Designing a minibinder against bacterial acylphosphatase

The target is a bacterial acylphosphatase, with this sequence: MTIIRVHLQIAGRVQGVGYRAFTHQQAQLQGLSGYVRNLADGRVEAVAEGSENAIEALIRACRRGPQLARVDQVQLRLLDATGEFSDFLIRR

The starting minibinder has this sequence: MTAIEKLELVLASARKRGDRPMVKITRILLRLAHDGADVYFIIRLPDGSDLTVDIPEHHRRHHQ

The predicted pose of the binder on its target:
Amino acid sequence: MTIIRVHLQIAGRVQGVGYRAFTHQQAQLQGLSGYVRNLADGRVEAVAEGSENAIEALIRACRRGPQLARVDQVQLRLLDATGEFSDFLIRR
Amino acid sequence: MTAIEKLELVLASARKRGDRPMVKITRILLRLAHDGADVYFIIRLPDGSDLTVDIPEHHRRHHQ
Repeated sequence: MTIIRVHLQIAGRVQGVGYRAFTHQQAQLQGLSGYVRNLADGRVEAVAEGSENAIEALIRACRRGPQLARVDQVQLRLLDATGEFSDFLIRR
Repeated sequence: MTAIEKLELVLASARKRGDRPMVKITRILLRLAHDGADVYFIIRLPDGSDLTVDIPEHHRRHHQ
């Protein structure tokens, strides 16, 4: 099974609206590992590792966001999977 | 060239190279594009340069 690792940057009204908690919940439902955090410029960053189906579910959830968020852009990069994460965490 | 056309070229190249992670992410992006999801993707090419794919240029009307 191929594990993929993605880097997401989410722009919009995405801080102070429960976005990190929402992302954490979605990642746990899908069995993903990695982290989500706020960036100083107002964006949210997520890194996730897991199966194709789990990653797709997370990307779709992040594009939608929680009800109070306004998601203007989801930027996605493929990274090399490392297997370094054992859980999905909210950072800083 | 449309976002779907770009993604199909990326997919074909990834399959030819045997790049399984890129095949999988590109399949995700094609499904997102066909469903009208608005995602901005940066693809790292083998030569180290980046190709930007902006899915907003594609929309659900293409499916109809």

All structures and binding outcomes here are predictions from a modeled interface, not measurements.

1. The first design combines P21V, in the binder's second helix, with F41I, in its first strand. Predicted affinity falls, and the starting design remains the incumbent, the best so far. Pro21 rests against the target's Thr2 and Leu78, whereas valine reaches only Leu78. Phe41 lies on the target's Leu76 and Arg77, but the smaller isoleucine only grazes Leu76. The binder's Arg20, Lys24 and Ile25 lose contacts too. Looser packing is a likely cause, though neither mutation is tested alone.

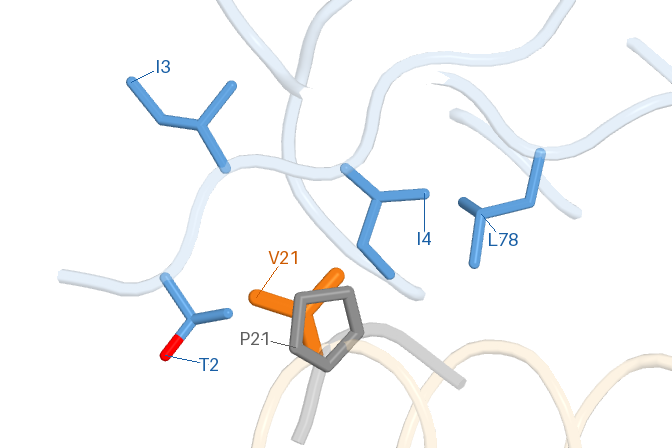
P21V beside the target's Thr2, Ile4 and Leu78, with the old side chain gray, the new one orange and target residues blue. These views use one predicted model apiece and draw its polar contacts as dashes; a bond that most other predictions lack is treated as absent in the text.

2. K24R and R31Q both alter the second helix, and computed binding goes down sharply. Arg24 keeps the lysine's salt bridge to the target's Glu52 and adds a hydrogen bond to Asn53, but leaves Thr2 and Ile4. Neutral Gln31 cannot replace the salt bridges from Arg31 to the target's Glu52 and Glu56. A backbone hydrogen bond from the binder's Tyr40 to the target's Leu76 also disappears, so the cost may be spread across the interface.

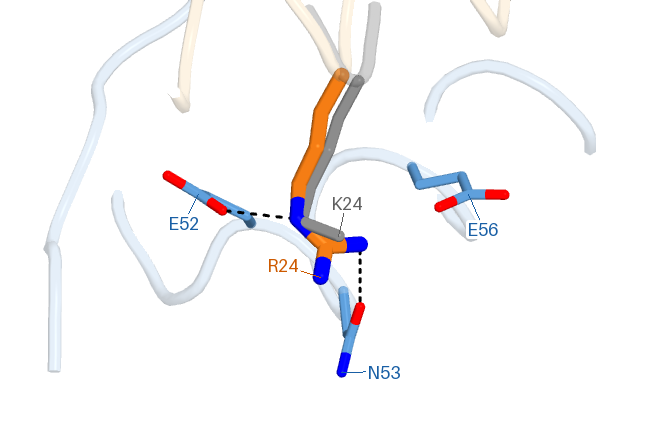
K24R near the target's Glu52, Asn53 and Glu56, with the old binder laid onto the new pose.

3. With I28H, in the middle of the same helix, the design is far less likely to bind, by the model. Ile28 fits against Glu52, Ile55 and Glu56 on a target helix. The mutant cannot be placed reliably on the target, so its contacts are unknown. A flat, polar imidazole ring probably suits this spot poorly compared with a branched hydrocarbon.

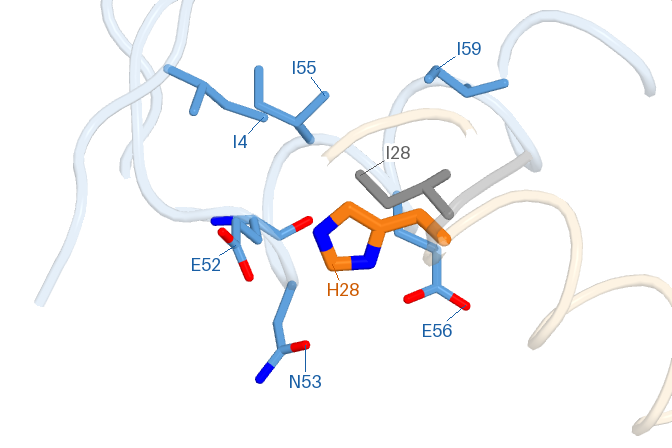
I28H among the target's Ile4, Glu52, Ile55, Glu56 and Ile59.

4. The mutation Y40R sits in the binder's first strand. Predicted affinity rises, and this design becomes the incumbent. Like the tyrosine, Arg40 forms backbone hydrogen bonds with the target's Val74 and Leu76, pairing strand with strand, and lies against Gln75. It gives up the contact with the target's Gln73 and gains no new partner, so the contacts do not explain the improvement.

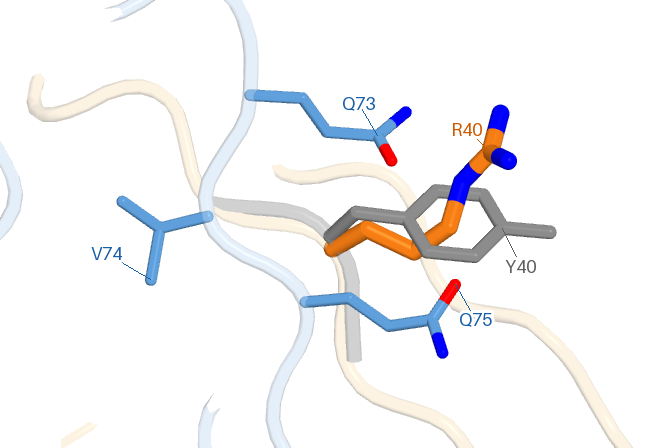
Y40R alongside the target's Gln73, Val74 and Gln75.

5. Next come I28K in the second helix and V39R in the loop after it. Predicted affinity decreases greatly. In the incumbent, Ile28 sits against the target's helix, while Val39 lightly brushes the target's Ile59, Val74 and Leu76. The model finds no dependable arrangement for the mutant. Bringing long, charged side chains toward nonpolar surface is plausibly costly, since they must shed water, but the two effects cannot be separated.

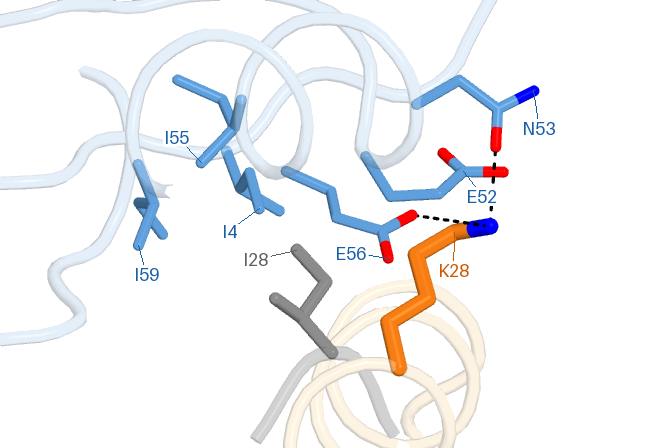
I28K with the target's Glu52, Ile55, Glu56 and Ile59.

6. P21N and I28N put asparagines into the second helix, and computed binding goes down steeply. Pro21 and Ile28 offer nonpolar surface to the target, the latter at Ile55, whereas asparagine offers a short amide that needs hydrogen-bond partners. The modeled complex is again too uncertain to read. Position 21 may contribute, but the result agrees with the histidine and lysine designs in suggesting that position 28 needs a nonpolar side chain.

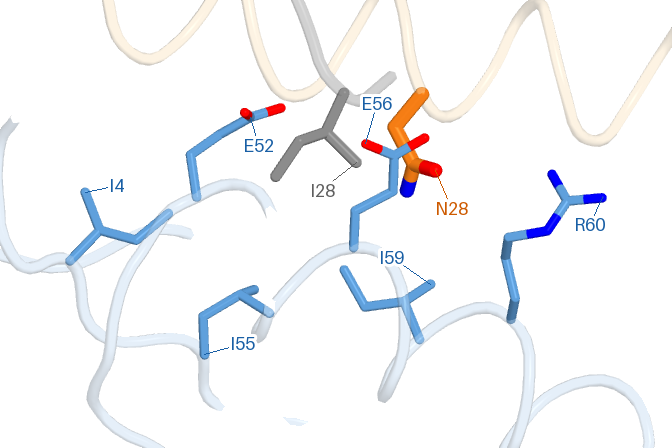
I28N near the target's Glu52, Ile55, Glu56 and Arg60.

7. Under R31N, a single mutation in the second helix, predicted affinity falls. Arg31 forms salt bridges with the target's Glu52 and Glu56. Asn31 still touches Glu56 and hydrogen-bonds to it, but has neither the charge nor the reach to span the pair. Other contacts shift, including the loss of a backbone hydrogen bond between the binder's Asp38 and the target's Arg63. As with glutamine in design 2, a neutral amide seems a poor substitute beside this acidic patch.

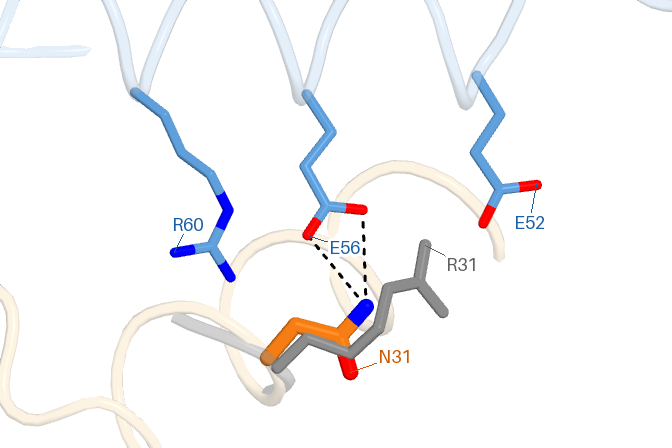
R31N facing the target's Glu52, Glu56 and Arg60.

8. This design pairs R27Y in the second helix with D38W in the following loop. It is less likely to bind, by the model. Tyr27 only skims the target's Glu52, where Arg27 makes a salt bridge. Trp38 loses the aspartate's backbone hydrogen bond to the target's Arg63, and its large ring finds little purchase on Asp72 and Gln73. The binder's Ala37 now meets Arg63, apparently too small a return for the lost polar interactions.

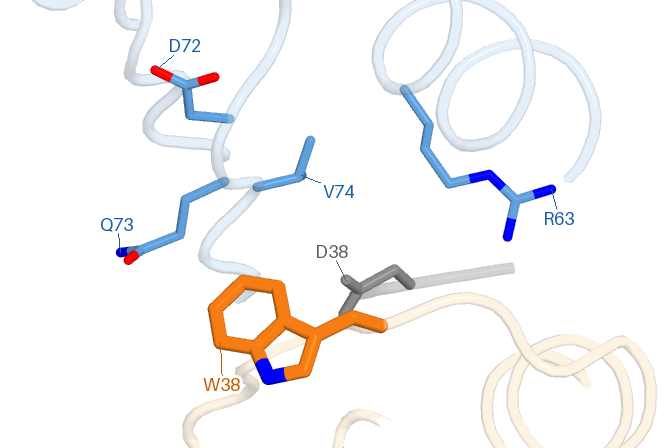
D38W with the target's Arg63, Asp72, Gln73 and Val74.

9. M22L, early in the second helix, leaves computed binding about the same, and the incumbent keeps Met22. Methionine and leucine both lean on the target's Leu78. They are similar in size and both hydrophobic, which is probably all this contact asks for.

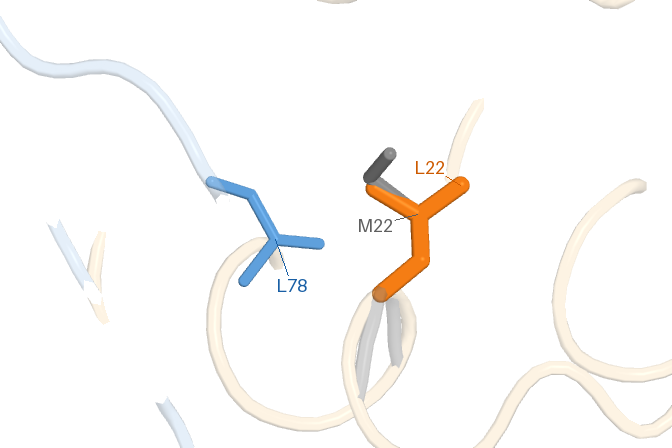
M22L next to the target's Leu78.

10. R40K exchanges one positive side chain for another in the first strand, and predicted affinity decreases. Lys40 keeps the backbone hydrogen bond to the target's Val74, loses the one to Leu76, and touches Gln73 instead of Gln75. The binder's Leu29 and Phe41 also come away from the target's Leu76. Positive charge alone therefore seems not to account for arginine's advantage, and the side chain may influence how the strands settle together.

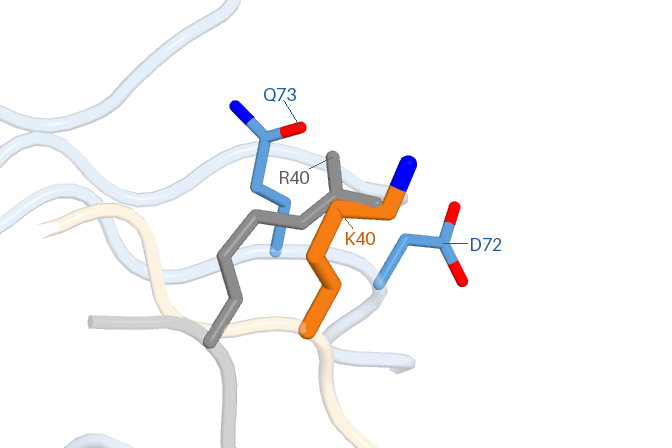
R40K near the target's Asp72 and Gln73, with the old binder superimposed on the new pose.

11. With R20L, near the start of the second helix, predicted affinity is essentially unchanged, and the mutation is not kept. In the incumbent, Arg20 makes only glancing contact with the target's Thr2, and leucine does likewise. Indifference to so different a side chain suggests that this position contributes little.

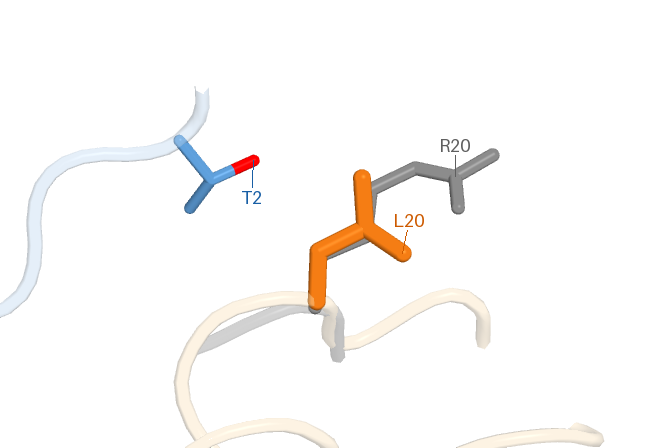
R20L beside the target's Thr2.

12. I25F places an aromatic ring on the second helix. Computed binding goes up, giving a new incumbent that carries Y40R and I25F. Ile25 contacts the target's Leu76 and Leu78; Phe25 keeps these and extends to Val6 and Arg77. The larger ring appears to cover the hydrophobic surface of the target's strands more fully, outweighing a lost contact between the binder's Leu29 and the target's Leu76.

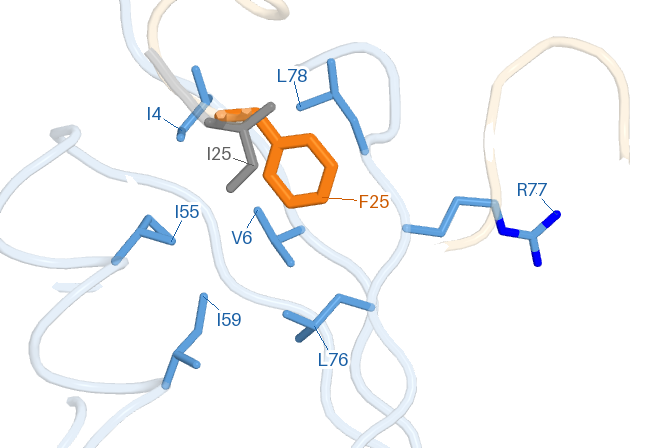
I25F among the target's Val6, Leu76, Arg77 and Leu78.

13. K24A and F25W shrink one helix side chain and enlarge its neighbor. The design is about as likely to bind as the incumbent, by the model, and does not replace it. Ala24 still touches the target's Glu52 but gives up the salt bridge, along with contacts to Thr2 and Ile4. Trp25 holds the target's Val6, Leu76 and Leu78 while trading Arg77 for Ile59. Both mutations may be neutral, or a gain from one may cancel a loss from the other.

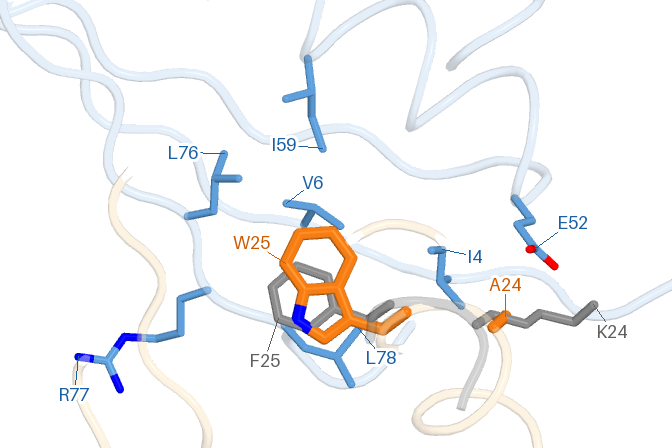
F25W and K24A with the target's Val6, Glu52, Ile59, Leu76 and Leu78.

14. P21F in the second helix comes with R40E in the first strand, and predicted affinity falls a long way. Phe21 leaves the proline's partner, the target's Thr2, and scarcely reaches Asp80. Glu40 keeps the backbone bond to the target's Val74 and adds hydrogen bonds to Asp72 and Gln73. However, the binder's Phe25 loses the target's Val6 and Arg77, and its Arg27 loses the salt bridge to Glu52. Either mutation could be shifting the binder, with new hydrogen bonds failing to repay the losses elsewhere.

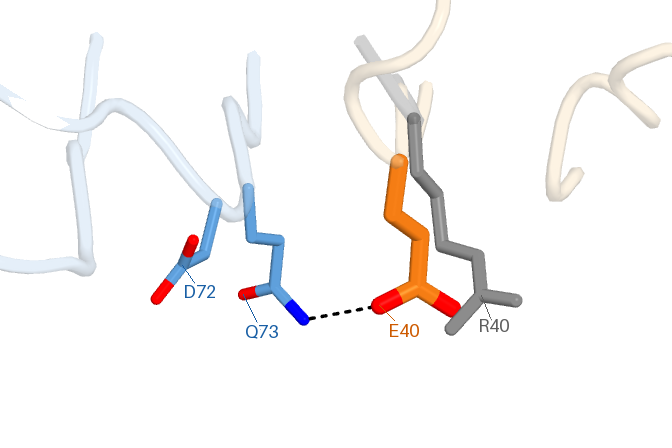
R40E beside the target's Asp72 and Gln73.

15. I28V shortens a second-helix side chain by one carbon. Computed binding holds roughly level, so Ile28 stays. Valine remains against the target's Glu52 and Glu56 but no longer reaches Ile55, while the binder's Leu32 picks up the target's Ile59. Set beside histidine, lysine and asparagine, this suggests that branched, nonpolar character matters more here than exact length.

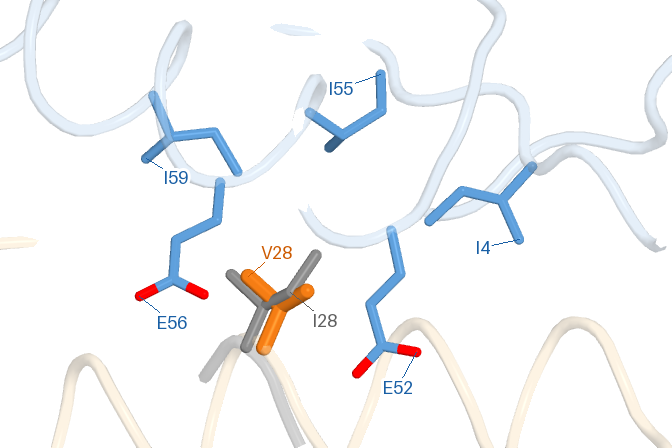
I28V near the target's Glu52, Ile55, Glu56 and Ile59.

16. K24A in the second helix now accompanies A37V in the loop. Predicted affinity increases, and both mutations enter the incumbent. Ala24 lacks the lysine's salt bridge and its contact with the target's Thr2, but stays against Ile4 and Glu52. Val37 settles on the target's Arg63, which alanine hardly reaches. The binder's Val39 gains contact with the target's Val74, while its Phe41 leaves Leu76. Fuller loop packing is a plausible explanation, although neither mutation is tested alone.

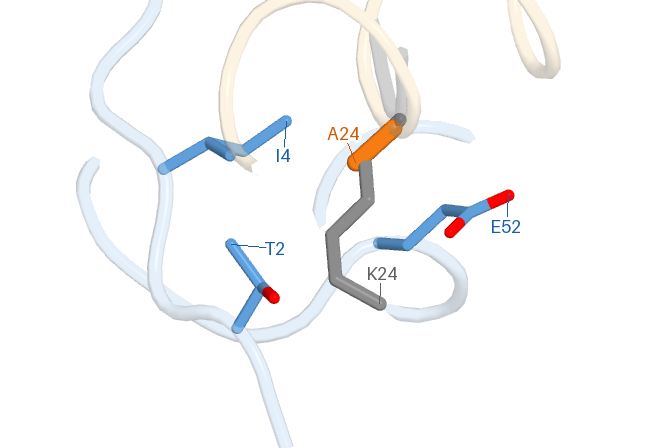
K24A with the target's Thr2, Ile4 and Glu52.

Design 16 is the best of the series. It carries K24A, I25F, A37V and Y40R, and its predicted affinity is far above that of the start, with a confidently modeled interface. Its sequence is: MTAIEKLELVLASARKRGDRPMVAFTRILLRLAHDGVDVRFIIRLPDGSDLTVDIPEHHRRHHQ

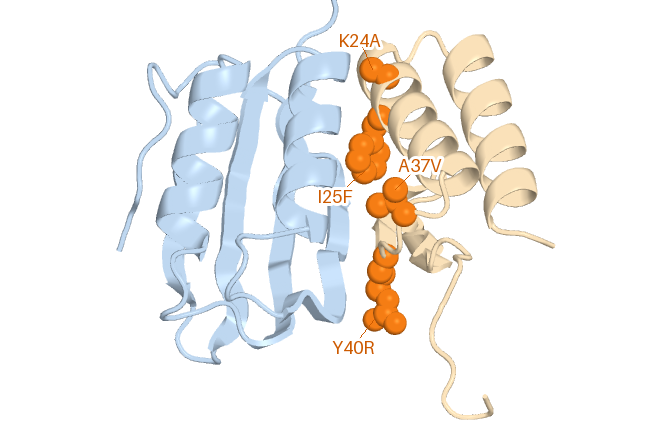
The final complex, with the target pale blue, the binder pale orange and side chains that differ from the start as orange spheres.

Against this target, the predictions favor a binder helix with a nonpolar center. Position 25 does best with an aromatic ring over the target's Val6, Leu76 and Leu78: phenylalanine improves on isoleucine, and tryptophan is tolerated alongside Ala24. Position 28 suits isoleucine or valine. Around this center, the favored design matches charges, with the binder's Arg27 and Arg31 facing the target's acidic Glu52 and Glu56 patch. The binder's Asp35 and Asp50, neither of them varied, pair with the target's Arg60 and Arg77.

The predictions also favor backbone pairing of binder positions 40 and 42 with the target's strand at Val74 and Leu76, with arginine preferred to tyrosine or lysine at 40. Valine at 37, against the target's Arg63, is favored in combination with alanine at 24, while positions 20 and 22 accept leucine with little effect. The changes to avoid, by the model, are polar or charged side chains at 28, neutral amides at 31, and combinations that pull Phe25 away from the target or break the salt bridges of Arg27 and Arg31.